# A nanobody against the acyl carrier protein of Ruminococcus gnavus

Target, the acyl carrier protein: MRYRNMEIENEIRKIVCSHVDVVLDPDKIQNNGTFDLLGINSINFIRIIIELEEKYSCEFDIDMLSFDAYPNFGEFVKYVKSIVPEN

Starting nanobody (both chains numbered sequentially): EVQLQASGGGLVQAGGSLRLSCAASGSIFYIAAMAWYRQSPGKERELVAKSTDIRTTYADSVKGRFTISNDAAKNTVDLQMNSLKPEDTAVYYCNAEIIREIGGQLYRDNVWGQGTQVTVSS

Here is the predicted structure of the unmutated complex.
Amino acid sequence: MRYRNMEIENEIRKIVCSHVDVVLDPDKIQNNGTFDLLGINSINFIRIIIELEEKYSCEFDIDMLSFDAYPNFGEFVKYVKSIVPEN
Amino acid sequence: EVQLQASGGGLVQAGGSLRLSCAASGSIFYIAAMAWYRQSPGKERELVAKSTDIRTTYADSVKGRFTISNDAAKNTVDLQMNSLKPEDTAVYYCNAEIIREIGGQLYRDNVWGQGTQVTVSS
């Protein structure tokens, strides 16, 4: 359980970094960081979501498709963990 | 408001080839996936091939024989079907998983084409 949760967060960090134009170290994304500081827009955010949904066989709620739904990166990670299937 | 138009079906002898094409039109914010499904009489609709920006997936029964490809500039997805077998006989449907924007909000939609008959004679 703890091991799986750390793997999910690390994958989220990698996937986010792979879709932004700004060169980022995944380990340096702050939990209280906002998505506008990461160079996120509506298009690359949807791409991040779709990749996560495919990887974890999950589906984001309709209200959670916009980066504006998340106060910061940490809340995004928390949401993704909450919808990933237990197996 | 979003429509999928499929074409390219028909009758072909076993061992032959067909190419299906599907074009998406209408008000689309983002196309998350385009796919081909098929349905034989008395059976459930099954995935044949699916294409996203990230990966392509095929049903085991068609791997190595069918190839899905898309053209983002034309919003089209094609299915090249080679080495056709009688068991490939089915109605083939294209499908798109899209995102729409309405009133500043994003919405998922799942759109289906009409289907096109593929018949493979022995």

Nothing here was measured in a lab: the structures and all effects on binding are computed predictions.

## The target's acidic side chains and neighboring loop

The first candidate is I54N/R108I, and its complex with the target is predicted to be less tight than that of the starting design, our first baseline. In that baseline, binder I54 in CDR2 rests against target E51, and R108 in CDR3 forms salt bridges with target E53 and E59. The variant has no reliable modelled pose. Removing a positive charge from between acidic side chains is a plausible cost, though I54N may also contribute.

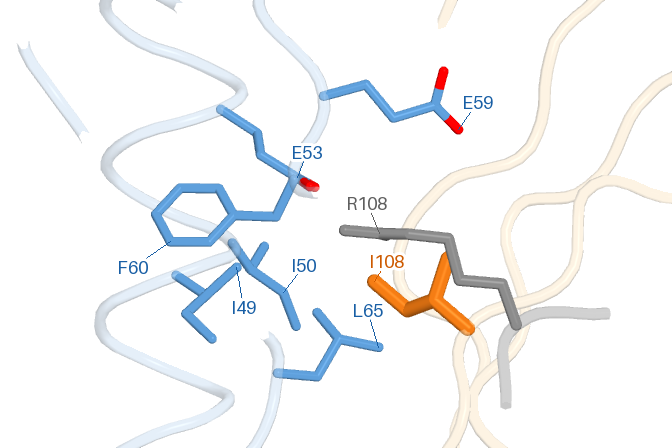
R108I near target E53, E59 and F60, with the old side chain in gray, the new one in orange and the target's residues in blue. These views use one predicted model apiece and draw its polar contacts as dashes; some don't hold up in repeat predictions, and the text doesn't count them.

The predicted effect of I54Q/L106Y is that binding gets stronger. Glutamine keeps the contact with target E51, adds a hydrogen bond to it and reaches target E54. In CDR3, tyrosine gives up leucine's contact with target I46 but stays against L65, touches S66 and hydrogen-bonds to S42. Binder F29 also picks up target I46. Both new side chains offer polar groups to polar neighbors, so either could be responsible. The pair becomes the baseline.

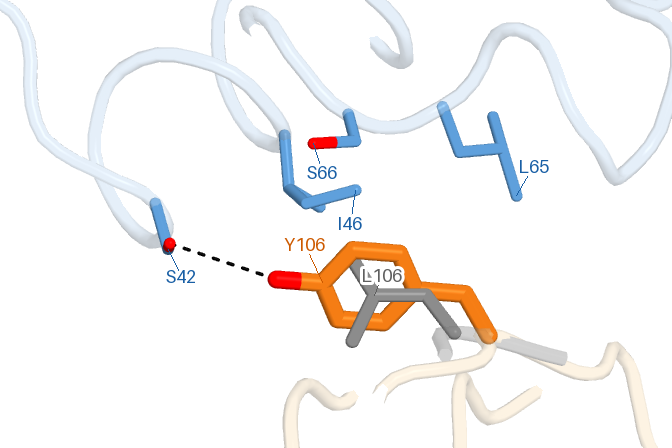
L106Y beside target S42, I46, L65 and S66.

## CDR1 and the helical face

The Y30W variant is expected to bind far less tightly than the baseline. Binder Y30, in CDR1, lies across target I43, I46, R47 and I50, a largely hydrophobic helical surface well suited to an aromatic ring. With tryptophan, the model cannot place the nanobody with confidence. This lone substitution suggests that being aromatic is not enough, and that the larger ring system fits poorly.

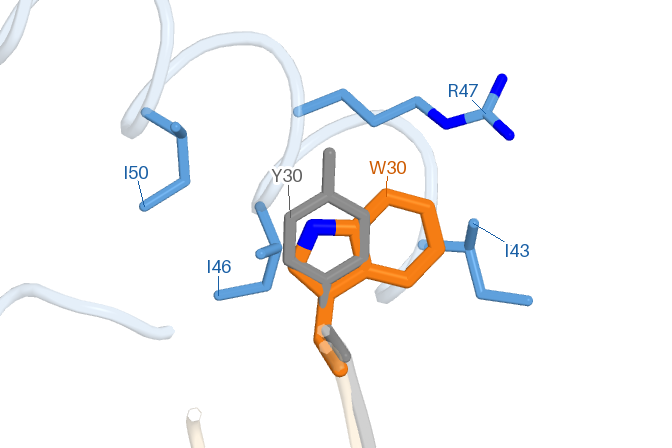
Y30W with target I43, I46, R47 and I50.

Set against the baseline, Y30D/A32V/Y106N is predicted to be a much weaker binder, and its pose is uncertain. Aspartate brings a charge to the target isoleucines that Y30 covered. Valine adds branching where binder A32 meets target I50, and asparagine is probably too short to span target S42, L65 and S66 as Y106 does. Any of these could do the damage.

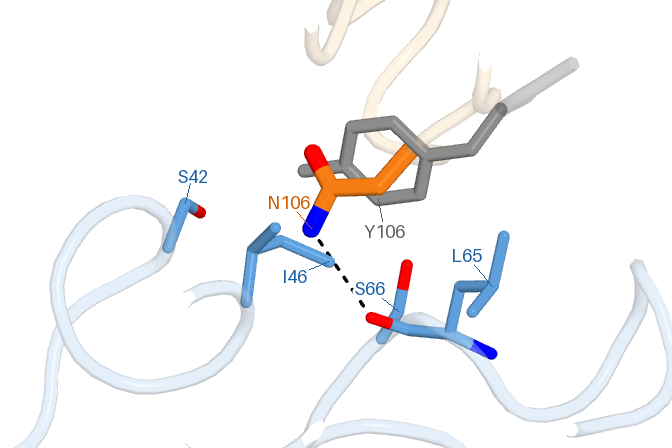
Y106N near target S42, I46, L65 and S66.

## CDR2 and its charged partners

Following R55Y/Y106L, predicted affinity decreases relative to the baseline. Tyrosine at binder position 55 still touches target E54 but cannot form arginine's salt bridge. Leucine at 106 regains target I46 while losing S66 and the hydrogen bond to S42. Elsewhere, binder T52 loses its hydrogen bond to target E54, Q54 loses contact with that same glutamate, and Y30 slips off target I50. The loosening around target E54 suggests that R55 helps organize this edge, although it is not changed alone.

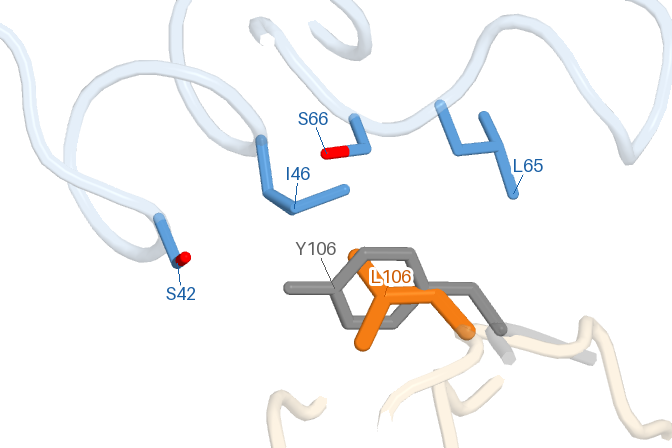
Y106L with target S42, I46, L65 and S66.

Versus the baseline, D53E is predicted to be the stronger binder by a wide margin. The binder's aspartate formed a salt bridge with target R47 in the starting design, but only grazes it in the current baseline. Glutamate carries the same charge one methylene farther out and restores the bridge, while binder I99 gains contact with target I46. The extra reach seems to let the charges pair while the hydrophobic surfaces sit together. D53E is carried forward.

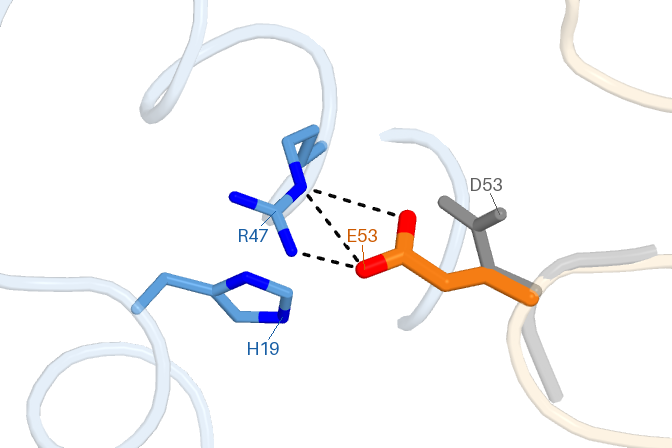
D53E beside target H19 and R47.

## CDR3 and the flanking CDRs

The Y30M/Y106W/Y107R complex is predicted to be much less tight than the baseline's, with no dependable pose. Methionine replaces the flat ring over the target's isoleucines with a flexible chain. Tryptophan enlarges the side chain beside target S42 and L65, and arginine adds a charge where binder Y107 only brushes target I62. Shape or charge could be at fault, and the three effects cannot be separated.

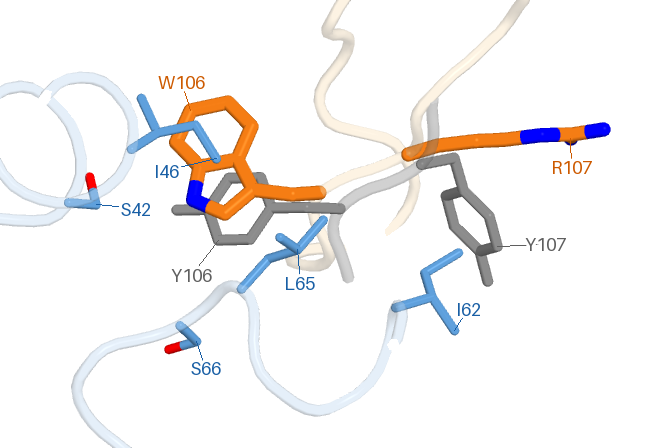
Y106W and Y107R near target S42, I46, I62, L65 and S66.

I98V is expected to leave binding about as strong as before. Neither isoleucine nor valine makes lasting contact with the target from this CDR3 position, so trimming a carbon has little to disturb. The baseline keeps I98.

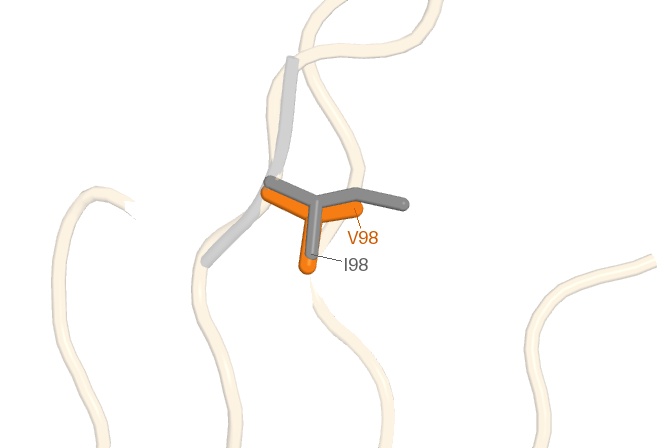
I98V, with no target residue close enough to be drawn.

The T52I/R108Y variant is predicted to bind far less tightly than the baseline. Binder T52 hydrogen-bonds to target E54, which isoleucine's side chain cannot do. R108 pairs with target E53 and E59 and by now also hydrogen-bonds to the backbone of F60, a network that a neutral tyrosine is unlikely to reproduce. No trustworthy pose emerges, but both substitutions remove good partners for the target's acids.

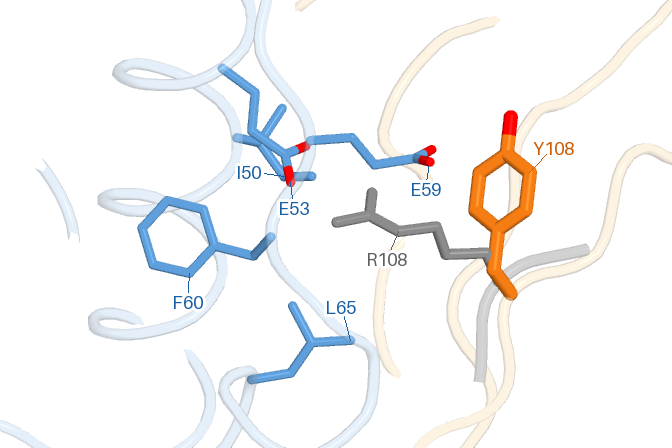
R108Y, with the variant laid onto the baseline's pose, near target E53, E59 and F60.

Compared with the baseline, Y106T/Y107M is expected to be a much weaker binder. Threonine retains only target L65, giving up S66 and the hydrogen bond to S42. Methionine skims target I62 much as Y107 did. Binder F29 also loses target I46, and R108 loses its bond to the target F60 backbone. The contacts point toward the small side chain at 106, though Y107M could affect the loop's shape.

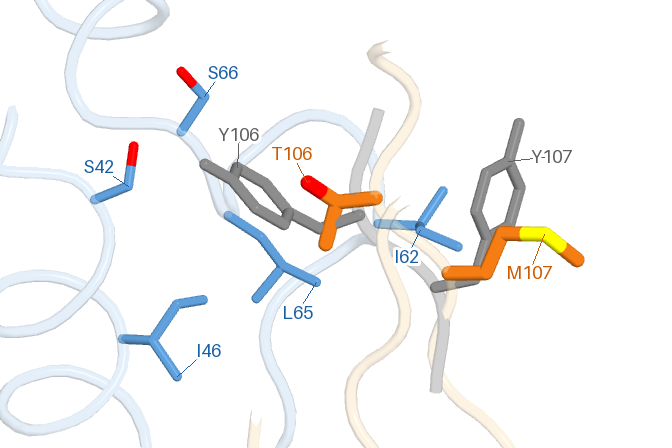
Y106T and Y107M with target S42, I46, I62, L65 and S66.

With F29L/I99G/Y107W, predicted affinity falls far below the baseline's. Binder F29 covers target S42, I43 and I46, and I99 meets I46 too. Leucine offers less surface, while glycine removes a side chain and may loosen CDR3. Tryptophan adds bulk at a position of marginal contact with target I62. The pose is unresolved, so poorer coverage of I46 is only a possible explanation.

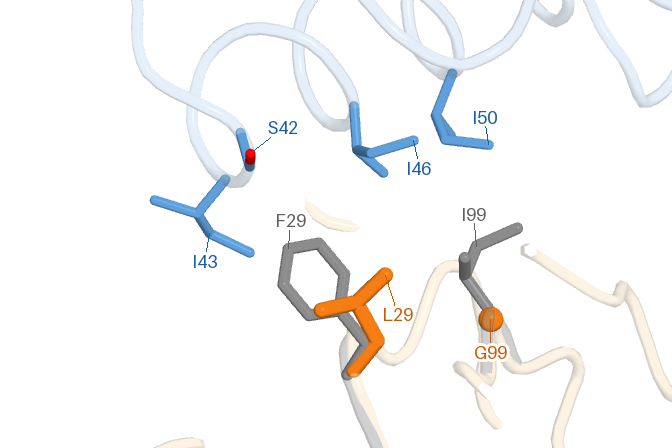
F29L and I99G, with the variant laid onto the baseline's pose, near target S42, I43, I46 and I50.

## Around the target's isoleucines

Y30S/A32K/R55N is modelled as about as good a binder as the baseline. Serine gives up most of Y30's coverage, keeping only faint contact with target I46 and I50. Lysine at 32, however, stays against I50 and adds a salt bridge to target E53. Asparagine at 55 trades the salt bridge with target E54 for a hydrogen bond.

The neighbors adjust too: binder I99 reaches target I50, and Y106 gains target I46 while losing its bond to S42. Gains appear to offset losses, so Y30 and R55 can be replaced in the right company. The baseline stays as it is.

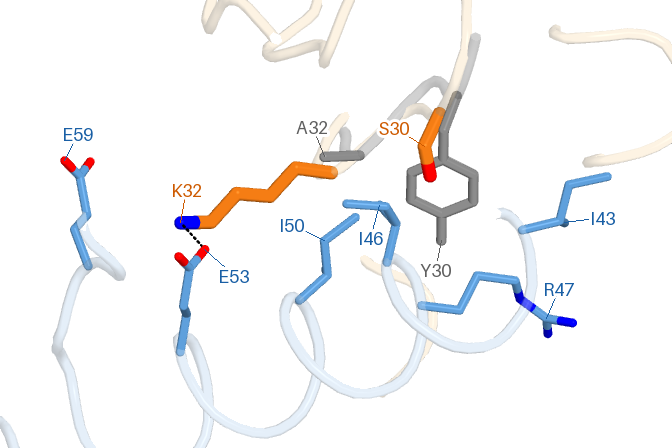
Y30S and A32K with target I43, I46, R47, I50 and E53.

The F29L/Q54I/Y106L complex is predicted to be far less tight than the baseline's. Leucine at 29 keeps target I43 and I46 but loses S42. Isoleucine at 54 touches target E51 and E54 without glutamine's hydrogen bond, and leucine at 106 holds only target L65. Binder Y30 loses target I43, and R108 loses its backbone bond. New contacts from binder E53 to target R47 and from R108 to target L65 seem not to compensate for shedding two rings and an amide.

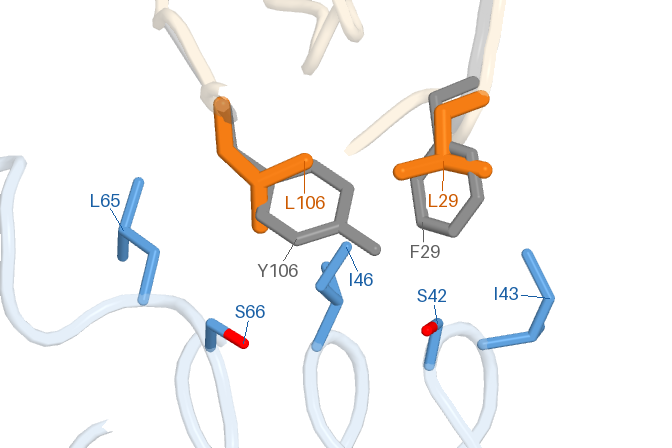
Y106L and F29L near target S42, I43, I46, L65 and S66.

The computed effect of Q105R is that binding gets neither stronger nor weaker. Binder Q105 has no persistent contact with the target, whereas arginine forms a salt bridge with target D63. The contacts do not explain why this brings no clear gain; perhaps the cost of displacing water and restraining a long side chain cancels it. The baseline keeps Q105.

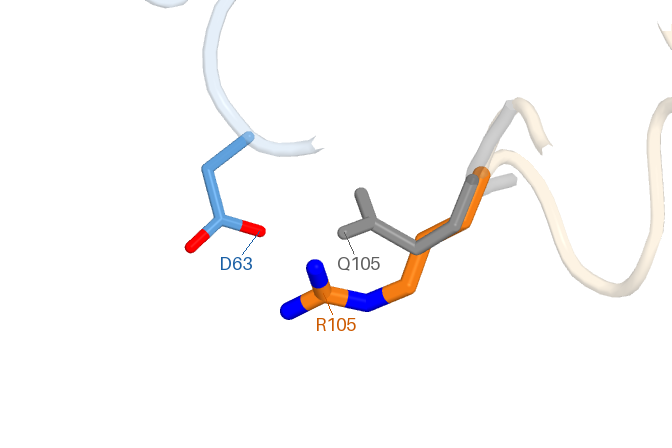
Q105R beside target D63.

The Y30I/Q54H variant is expected to bind less tightly than the baseline. Isoleucine keeps target I43 and I46 but no longer reaches R47 or I50. Histidine preserves glutamine's contact and hydrogen bond with target E51, and binder Y106 gains target I46. Reduced coverage at position 30 is the more visible loss, this time with no lysine at 32 to make up for it, though histidine may contribute.

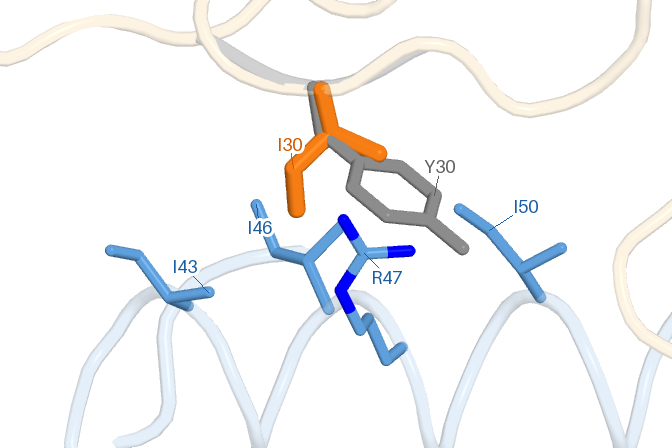
Y30I with target I43, I46, R47 and I50.

## The polar contacts of CDR2 and CDR3

Set against the baseline, T52A/E53Y/Y106V is predicted to be a much weaker binder, and its placement on the target is unclear. Alanine lacks the hydroxyl that T52 offers to target E54. Tyrosine at binder position 53 lacks the charge that pairs with target R47, and valine at 106 has neither the length nor the hydroxyl to bond with target S42. Each removes a polar link, so no single one can be blamed.

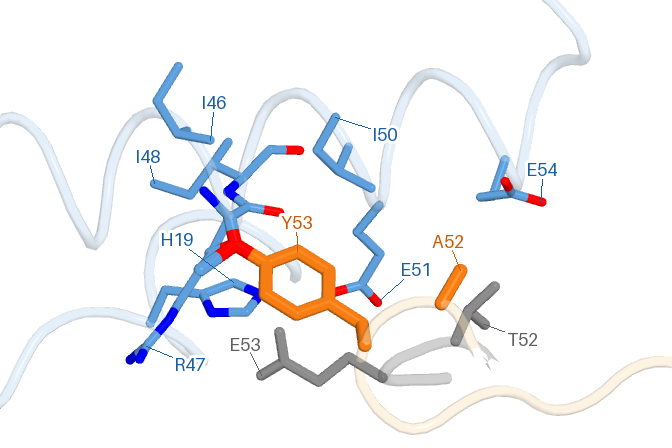
E53Y and T52A near target R47, I50, E51 and E54.

After Q54N/R55N/I99M, modelled affinity drops relative to the baseline. The shorter asparagine at 54 still touches target E51 but loses the hydrogen bond. At 55, a hydrogen bond replaces the salt bridge to target E54. Methionine keeps target I46 and adds L65, while binder R108 loses its bond to the target F60 backbone. Since R55N also appeared in a candidate that held level, it need not be the cause; lost reach at 54 or a shift in CDR3 could be.

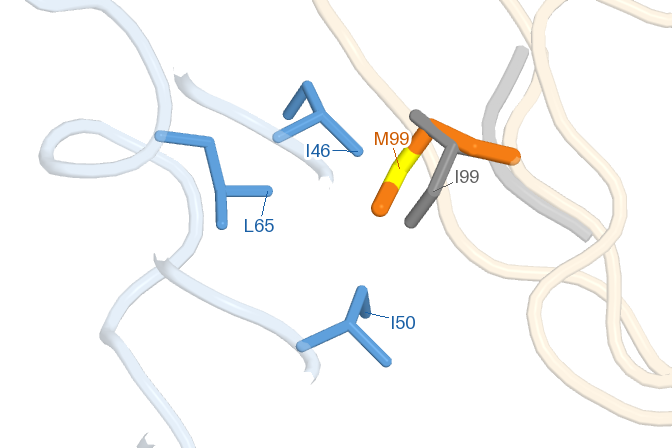
I99M with target I46, I50 and L65.

Versus the baseline, E97S/Q105R/Y106F is expected to be the stronger binder. Position 97 has no stable target contact as either residue, and R105 again pairs with target D63. Phenylalanine gives up tyrosine's hydrogen bond but lies against target S42, I46, L65 and S66, suggesting that the ring matters more than its hydroxyl.

Q105R alone made little predicted difference, which points to Y106F, E97S or the combination. Removing a negative charge could help indirectly against this acidic surface. All three substitutions are kept.

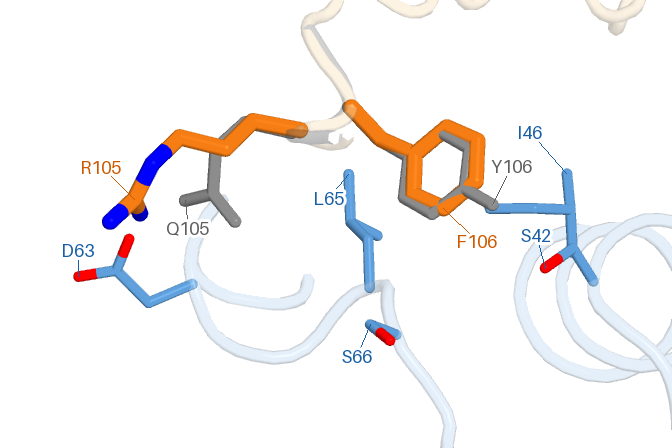
Y106F and Q105R with target S42, I46, D63, L65 and S66.

## What this target wants from a binder

The best design carries D53E/I54Q/E97S/Q105R/L106F and is predicted to bind far more strongly than the starting nanobody, with a confidently modelled interface.

Final sequence: EVQLQASGGGLVQAGGSLRLSCAASGSIFYIAAMAWYRQSPGKERELVAKSTEQRTTYADSVKGRFTISNDAAKNTVDLQMNSLKPEDTAVYYCNASIIREIGGRFYRDNVWGQGTQVTVSS

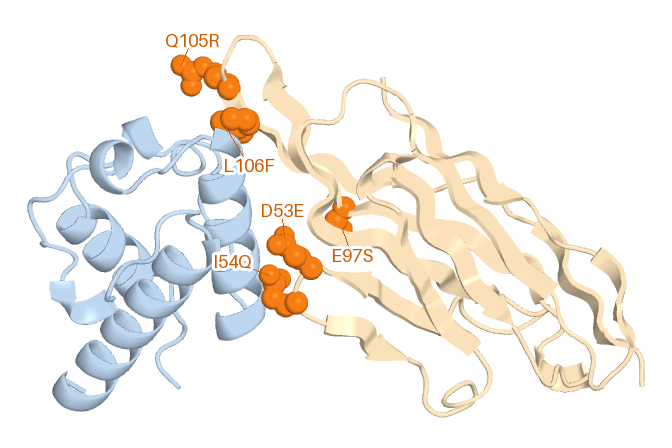
The whole final complex, with the target in pale blue, the binder in pale orange and the side chains that differ from the start as orange spheres.

The predictions favor a hydrophobic center over target I43, I46 and I50, extending to L65. Binder F29, Y30, A32 and I99 cover the isoleucines, and a single aromatic ring at 106, phenylalanine in the best design, links that patch to the target's loop.

Around this center, they favor polar side chains with enough reach. The clearest case is glutamate at binder position 53, paired with target R47. Binder Q54 hydrogen-bonds to target E51, T52 and R55 engage target E54, and R108 pairs with target E53 and E59. Arginine at 105 reaches target D63 but offers little alone, and position 98 tolerates valine.

The predictions argue against tryptophan at binder position 30, and against shrinking that residue without compensating contacts such as those of K32. Candidates that put a small side chain at 106, reduce F29 to leucine, or replace T52 or R108 also fare poorly, although those warnings all come from combined substitutions.